# Changing a minibinder against a RimI-like acetylase

The target was the ribosomal protein S18 acetylase RimI-like enzyme.

Target sequence: MKIRPYQASDWARICAIHDAARMEELQAAALPHAFLPLQVAAQREGLFDYRVQVAERDGYLAGFVADDGQELAWLYVDPASRRRGVGKALVAAVQTANPGGLSLELLEGNAAALAFYLTCGFVETGIQGGRMPGNESFAVRVHVLHWAGNTC

Starting binder: RKYVRWDKGEYKEDSEEVEKFQEKFAKLNEKMYKFMKEDPDDEEKYDELAEMYQELYEEYEEFLEEQ

Modelled complex:
Amino acid sequence: MKIRPYQASDWARICAIHDAARMEELQAAALPHAFLPLQVAAQREGLFDYRVQVAERDGYLAGFVADDGQELAWLYVDPASRRRGVGKALVAAVQTANPGGLSLELLEGNAAALAFYLTCGFVETGIQGGRMPGNESFAVRVHVLHWAGNTC
Amino acid sequence: RKYVRWDKGEYKEDSEEVEKFQEKFAKLNEKMYKFMKEDPDDEEKYDELAEMYQELYEEYEEFLEEQ
């Protein structure tokens, strides 16, 4: 499995990955009505203001990740590719590039994602109030997680 | 995603009009869910759905600005 930079030819595939995985994420948080497809969300949330990387196996894209050197802001794995180490490989690539540490946020109620990030070495620093991107009239609660970096 | 914003401008609580917009988004989600299940490789259909979300979101933004 190869982690590589996003290329414009990947667009249709990461839309499909995001939309399937995001719909499940929002259902788990009881917020399915807040869904926006990636074609809309990417412009509104500035996906490409981040460094975007994809996970590829034998020409098949299985996931993508986005970071800005301080936050891991986007992580989506094709639901069909779950539990095959794709998410861990994507997070590891971002961690390797940012040995000074990272923060991330995830919706309260998404217990699977919380457990996953704990296995990646993140620790929860709190729960905070926030707003749903694209539907800011919705108040949400999020777990705030921090990874301290490679300290040995 | 980034949910905790440094700019904490005032947001209105849910109103009847906001709830109506949420219902419209929920109906689009039903169409998207059906698309993902039935014909996920149809890029033209995806573009049509995304345009519907964009138009609804723009309508919602105009409503919020008028408040």
């Amino acid at each position: 499995m190869k982690i590589r930079p996003y290329q414009a030819s990947d667009w249709a595939r990461i839309c499909a990955i995001h939309d399937a995985a995001r719909m499940e994420e929002l259902q788990a948080a009881a917020l399915p009505h807040a869904f926006l497809p990636l074609q809309v969300a990417a412009q509104r949330e500035g996906l490409f203001d981040y460094r975007v990387q994809v996970a590829e196996r034998d020409g098949y894209l299985a996931g993508f990740v986005a970071d800005d050197g301080q936050e891991l802001a986007w992580l989506y794995v094709d639901p069909a590719s779950r539990r095959r180490g794709v998410g861990k490989a994507l997070v590891a690539a971002v961690q390797t590039a940012n040995p000074g540490g990272l923060s991330l946020e995830l919706l309260e109620g998404n217990a699977a994602a919380l457990a996953f990030y704990l296995t990646c070495g993140f620790v929860e620093t709190g729960i905070q109030g926030g707003r749903m991107p694209g539907n800011e009239s919705f108040a949400v609660r999020v777990h705030v997680l921090h990874w301290a970096g490679n300290t040995c | 995603r980034k949910y905790v914003r440094w700019d904490k401008g005032e947001y209105k609580e849910d109103s009847e009009e906001v709830e109506k917009f949420q219902e419209k988004f929920a109906k689009l989600n039903e169409k998207m869910y059906k698309f993902m299940k039935e014909d996920p490789d149809d890029e033209e259909k995806y573009d049509e759905l995304a345009e519907m979300y964009q138009e609804l979101y723009e309508e919602y933004e105009e409503f919020l600005e008028e408040q």

All structures and changes in binding reported here were predicted by computation, not measured.

## Q to I at position 22

In our computational screen, changing the binder's Q to I at position 22 was predicted to strengthen binding greatly. In the first helix, Q22 had rested against target H33 and F138, and I22 kept the H33 contact. A nonpolar side chain may have suited this aromatic patch better than an amide, although hydrogen bonds elsewhere also changed. This candidate became the working design.

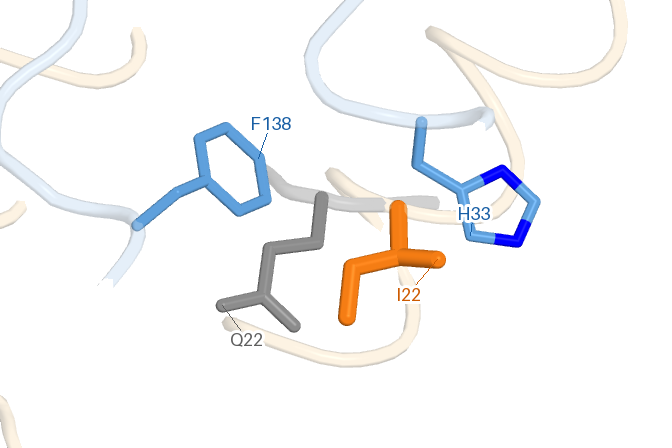
Q to I at position 22 beside target H33 and F138, with the old side chain gray, the new one orange and target residues blue. These views use one predicted model apiece and draw its polar contacts as dashes; the description keeps to bonds found in a majority of the models.

## Y to F at position 33

On a quick pass, Y to F at position 33 seemed to hurt predicted binding. Both rings lay against target M23 from the first helix, but only tyrosine could hydrogen-bond to target Q27. Losing that bond probably mattered in this pose, and the working design kept Y33.

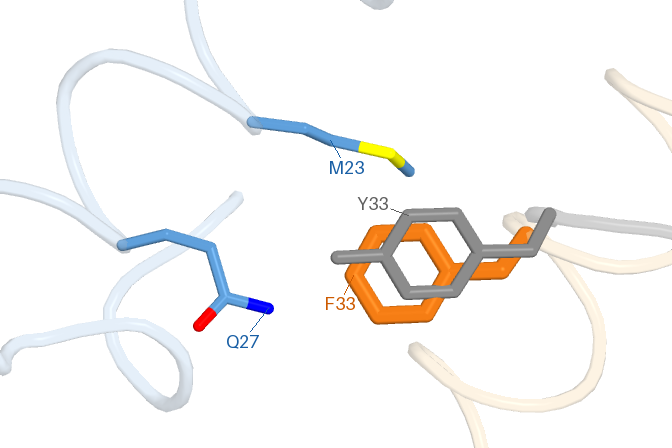
Y to F at position 33, with target M23 and Q27.

## Y to F at position 11, Y to Q at 46, Y to E at 60

With Y to F at position 11, Y to Q at 46 and Y to E at 60, binding was expected to fall sharply. No reliable complex emerged. Binder Y11 had touched target R131 and A139, and Y60 had touched S137. Y46, in the second helix, had covered target C15, D19, P37 and Q39, hydrogen-bonding to D19 and the backbone of L38 and Q39. Glutamine might not have filled that space, but no change was isolated. All three were dropped.

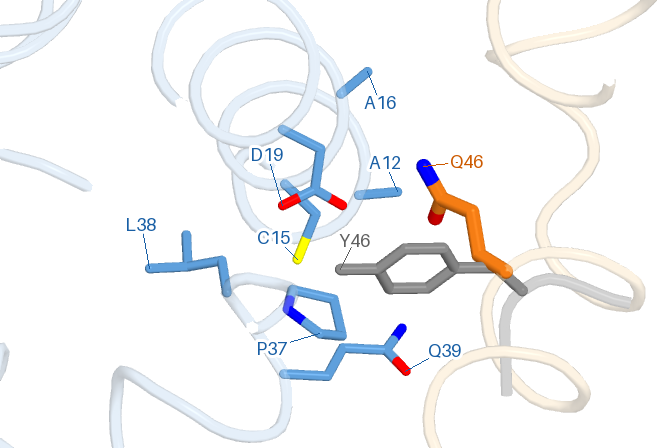
Y to Q at position 46, with target residues including C15, D19, P37 and Q39.

## Y to W at position 3, Y to H at 46

The predicted effect of Y to W at position 3 with Y to H at 46 was strongly unfavorable. Y3, in the binder's opening loop, had nestled among target L107, M132, P133, V140 and V142 and hydrogen-bonded to R22. Tryptophan may have crowded that pocket, or histidine may have fallen short of target D19. Without a dependable pose, neither idea could be checked, and both tyrosines stayed.

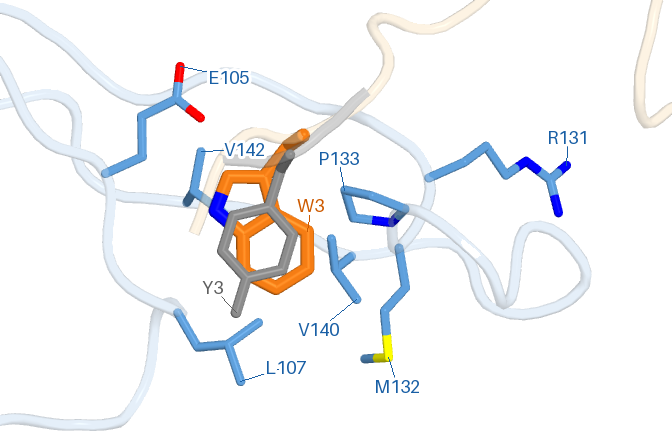
Y to W at position 3, with target residues including L107, M132, P133 and V142.

## E to A at position 43, L to F at 64

Together, E to A at position 43 and L to F at 64 were predicted to weaken binding greatly. These second-helix residues had only grazed target A12 and S137, respectively. Such light contacts did not explain why the candidate lacked a credible pose. It was set aside.

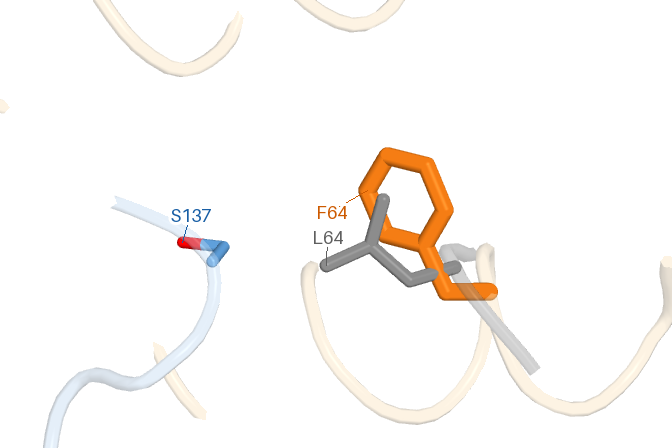
L to F at position 64, overlaid on the earlier pose near target S137.

## Y to M at position 53

At first look, Y to M at position 53 seemed to hurt predicted binding badly. The tyrosine, in the second helix, had lain across target F35, L36 and P37. Methionine left the binder's placement uncertain, suggesting that nonpolar character alone could not replace the ring's fit. Y53 was retained.

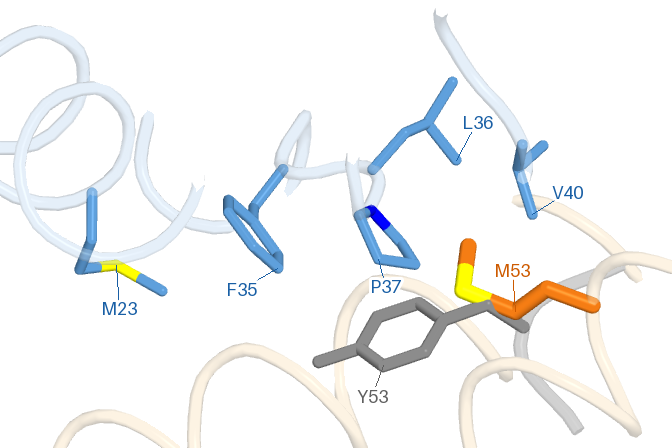
Y to M at position 53, with target residues including F35, L36 and P37.

## K to I at position 2, Y to F at 3, N to K at 29

Given K to I at position 2, Y to F at 3 and N to K at 29, binding was expected to drop steeply. No trustworthy pose remained. The changes removed a positive charge beside target E71, the hydroxyl that could reach target R22, and a first-helix amide bonded to the target's P32 backbone. Any of these might have contributed, and none was kept.

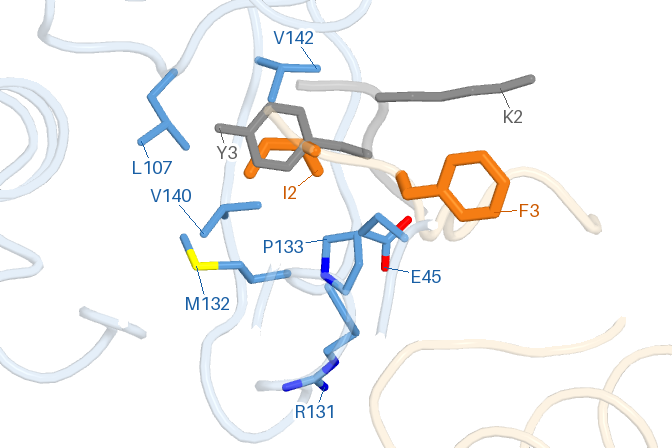
Y to F at position 3 and K to I at 2, with target residues including E45, L107, M132 and P133.

## Y to W at position 53, Y to F at 57

For Y to W at position 53 with Y to F at 57, the computed effect on binding was strongly unfavorable. The complex could not be placed reliably. Tryptophan added bulk where Y53 had met target F35, L36 and P37. Phenylalanine lacked the hydroxyl of Y57, which had hydrogen-bonded to the target backbone at G134 and E136. The pair was dropped with their effects unseparated.

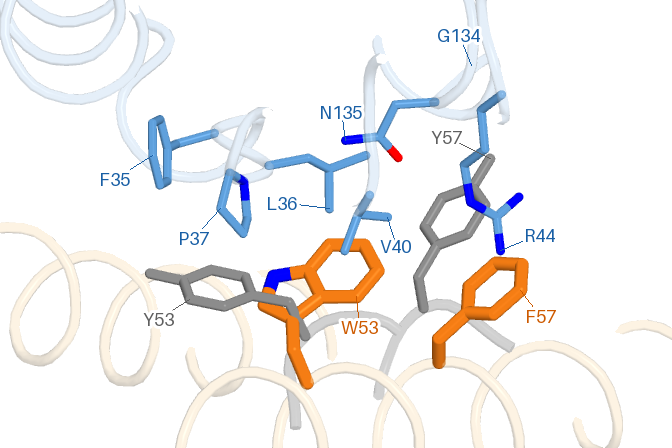
Y to W at position 53 and Y to F at 57, overlaid on the earlier pose near target F35, P37, R44 and G134.

## K to P at position 2, V to L at 4, Y to E at 11

In the screen, K to P at position 2, V to L at 4 and Y to E at 11 were predicted to weaken binding. Binder P2 touched target E71 and A73, while L4 gained contact with E105, Q128 and V142. However, E11 only skimmed target R131 and A139, where tyrosine had rested, and binder Y33 lost its bond to target Q27. The losses may have outweighed the gains. The working design stood.

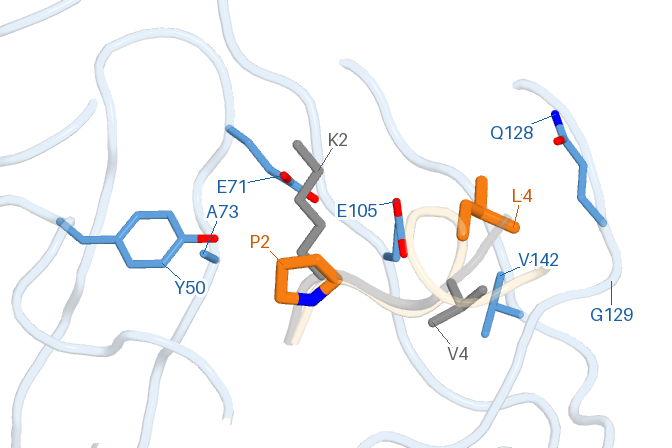
V to L at position 4 and K to P at 2, with target residues including E71, A73, E105 and Q128.

## E to D at position 61

A quick calculation suggested that E to D at position 61 hurt binding. Late in the second helix, E61 had formed a salt bridge with target R44, whereas D61 made no lasting contact. Aspartate carried the same charge but, one carbon shorter, probably could not reach. E61 stayed.

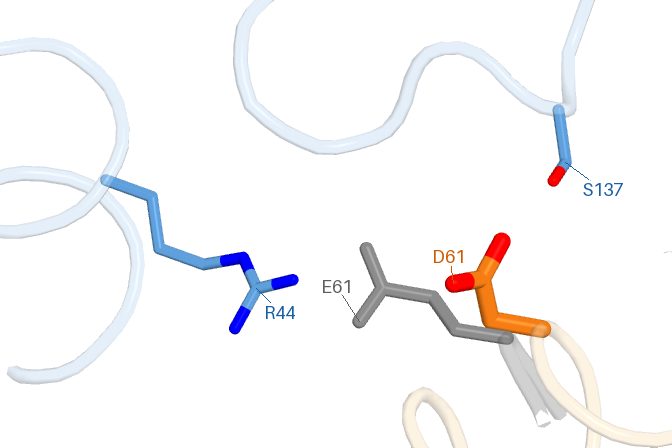
E to D at position 61, with target R44 and S137.

## W to Y at position 6, A to L at 26, D to Q at 47

With W to Y at position 6, A to L at 26 and D to Q at 47, binding was expected to rise. Binder L26, in the first helix, settled against target P32 and H33, where alanine had only brushed H33. Y6 lost tryptophan's faint contacts with target G129 to R131, and Q47 gave up a hydrogen bond to target Q39. Leucine's added nonpolar surface was a plausible cause, though never tested alone. All three entered the working design.

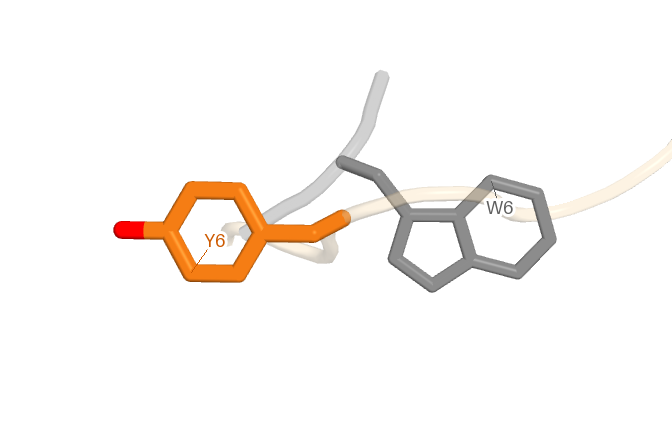
W to Y at position 6, with the old binder overlaid on the new pose and no target residue close enough to draw.

## Y to L at position 3

The predicted effect of Y to L at position 3 on binding was roughly neutral. Leucine lost tyrosine's hydrogen bonds and most of its pocket contacts, only brushing target E105 and M132. The contacts did not explain this tolerance, but it cautioned against blaming position 3 for the earlier combined losses. The working design kept Y3.

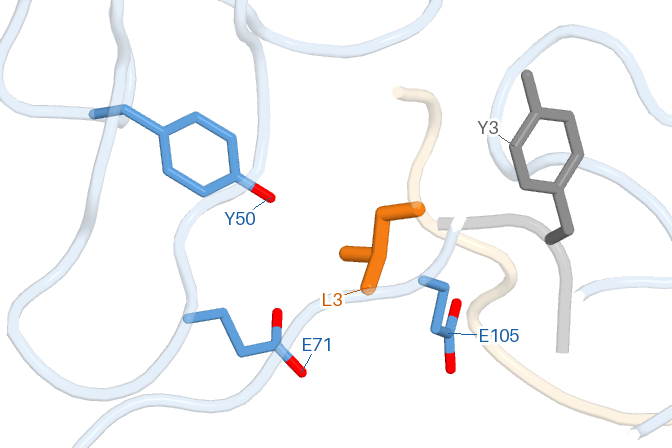
Y to L at position 3, with the old binder overlaid on the new pose near target Y50, E71 and E105.

## L to R at position 26, Y to W at 46

Combining L to R at position 26 with Y to W at 46 was predicted to weaken binding greatly. No convincing pose was found. Arginine brought charge to the contact with target P32 and H33, while tryptophan altered the ring that had bonded to target D19, L38 and Q39. Either could have been responsible, and both were discarded.

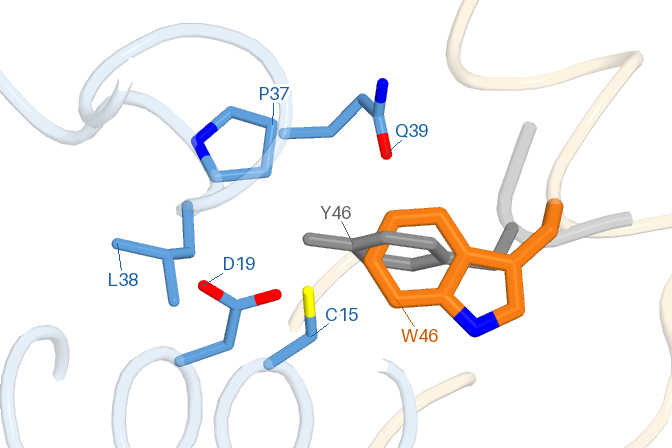
Y to W at position 46, overlaid on the earlier pose near target C15, D19, P37, L38 and Q39.

## K to R at position 8, E to P at 43

On a first pass, K to R at position 8 with E to P at 43 seemed to hurt predicted binding severely. The original residues had scarcely met target R131 and A12, so contacts did not account for the uncertain pose. Proline can disturb a helix, but its role was not isolated. Neither change was kept.

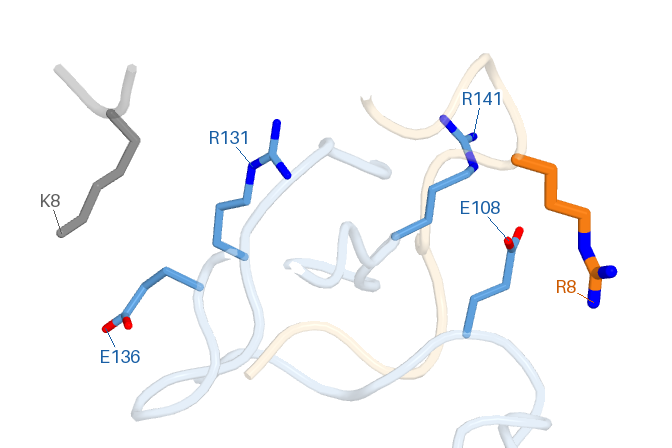
K to R at position 8, overlaid on the earlier pose near target E108, R131, E136 and R141.

## Y to W at position 53

With Y to W at position 53 alone, binding was expected to fall sharply. The binder shifted, and the new ring met target A12, C15 and Q39 instead of F35, L36 and P37. Binder I22 and F25 also left target H33. The larger ring apparently did not fit tyrosine's site, so Y53 remained.

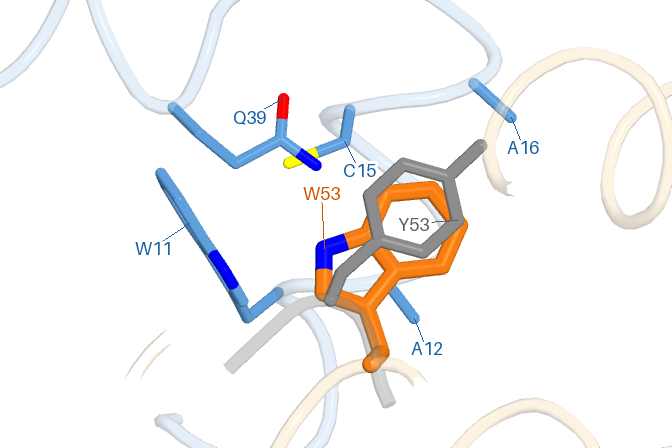
Y to W at position 53, with the old binder overlaid on the new pose near target A12, C15 and Q39.

## I to Y at position 22, N to D at 29, Y to Q at 53

The computed effect on binding of I to Y at position 22, N to D at 29 and Y to Q at 53 was strongly unfavorable. In a shifted pose, binder Y22 left target H33 and F138 for D19, M23 and F35, and Q53 had no stable partner. Binder D29 lay close to target D19. Repulsion between these acids and the lost ring at 53 may both have counted. The candidate was dropped.

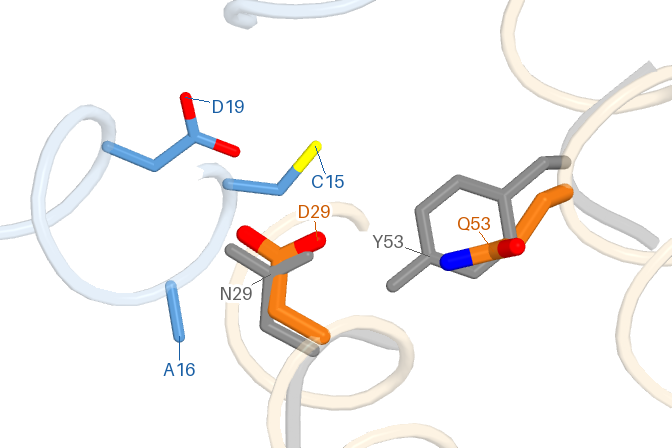
N to D at position 29 and Y to Q at 53, with the old binder overlaid on the new pose near target C15, A16 and D19.

## V to R at position 4, Y to F at 53, Q to I at 54

Together, V to R at position 4, Y to F at 53 and Q to I at 54 were predicted to weaken binding greatly. Binder R4 kept valine's contacts and added a salt bridge to target E105. F53 still met target F35, L36 and P37, and I54 still met V40. Binder Y60 lost a hydrogen bond to target S137, but the contacts hardly explained so large a decline. The working design was unchanged.

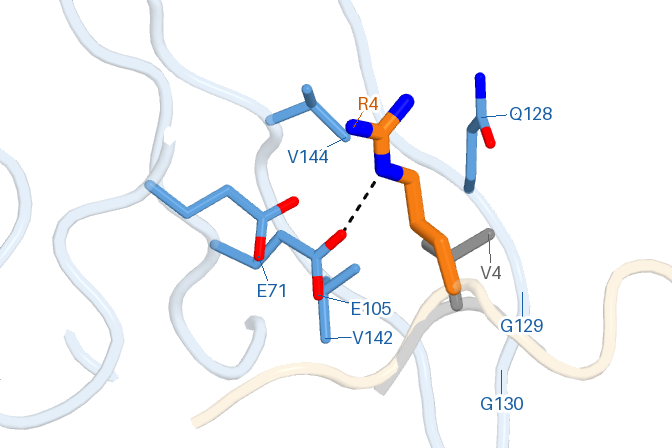
V to R at position 4, with target residues including E105, Q128 and V144.

## K to Y at position 8, F to I at 25, A to E at 50

A quick calculation suggested that K to Y at position 8, F to I at 25 and A to E at 50 hurt binding badly. No reliable arrangement emerged. Binder K8 had been peripheral, F25 had leaned on target H33, and A50 had sat against target Q39. Removing the ring or squeezing in a charged glutamate might have disrupted the fit. None was carried forward.

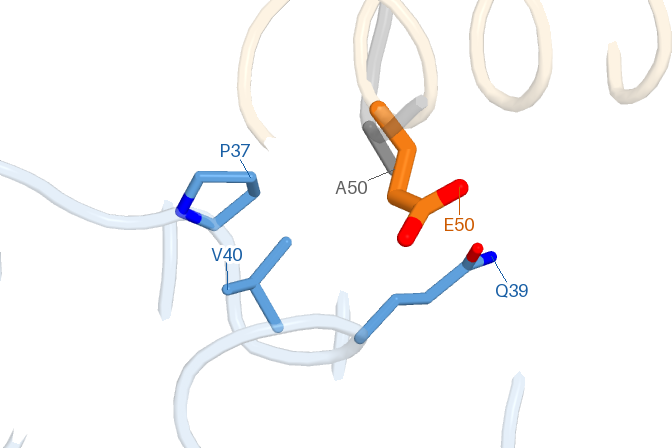
A to E at position 50, with target P37, Q39 and V40.

## E to D at position 23, Y to M at 33

With E to D at position 23 and Y to M at 33, binding was expected to rise. Neither first-helix residue had held a steady contact in the working design, so Y33 no longer had a bond to target Q27 to lose. D23 remained free, while M33 touched target A16. The pose shifted: binder I22, F25 and L26 left the target's P32–H33 patch, Y11 hydrogen-bonded to target R131, and D14 paired with target R44. The gain may have reflected this whole rearrangement, and both changes were kept.

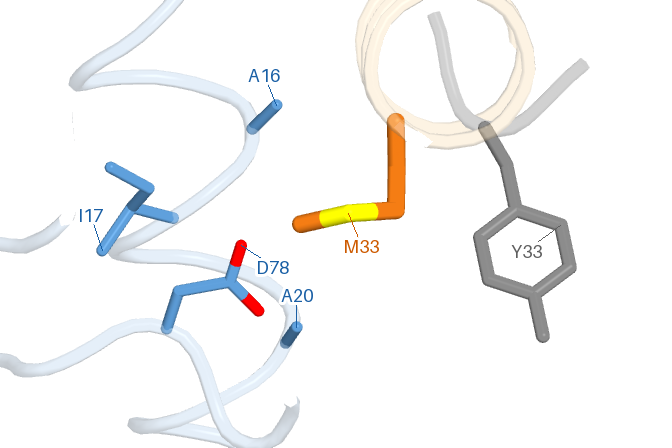
Y to M at position 33, with the old binder overlaid on the new pose near target A16, I17, A20 and D78.

## The resulting design

The last candidate was the best overall, with a confidently modelled interface and far stronger predicted binding than the start. It carried Y6, I22, D23, L26, M33 and Q47.

Final binder: RKYVRYDKGEYKEDSEEVEKFIDKFLKLNEKMMKFMKEDPDDEEKYQELAEMYQELYEEYEEFLEEQ

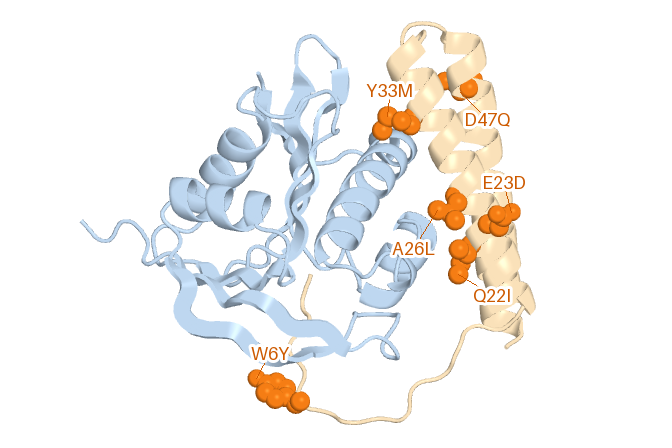
The final complex, with the target pale blue, the binder pale orange and side chains that differ from the start as orange spheres.

## What the target wanted from a binder

The predictions favored nonpolar side chains along the first helix. In the final pose, binder I22, F25 and L26 covered the target's F35 to V40 stretch, while M32, M33 and M36 lay around target A12 to I17. Of these, only I22 showed its benefit as a single change. Binder N29 supplied hydrogen bonds to target D19 and Q39.

The opening loop matched charges, with binder R1 pairing with target E45, K2 with D68 and E71, and R5 with E136. Further along, D14 paired with target R44. Y3 filled a largely nonpolar pocket, although leucine was tolerated there.

In the second helix, the predictions favored tyrosine at 53 over methionine or tryptophan, and more tentatively at 46, which was only changed in combinations. They argued against shortening a salt-bridging acid at 61 or removing a bonded hydroxyl at 33, and possibly against placing an acid beside target D19. These preferences came from earlier poses, so they would need rechecking after the helices' shift.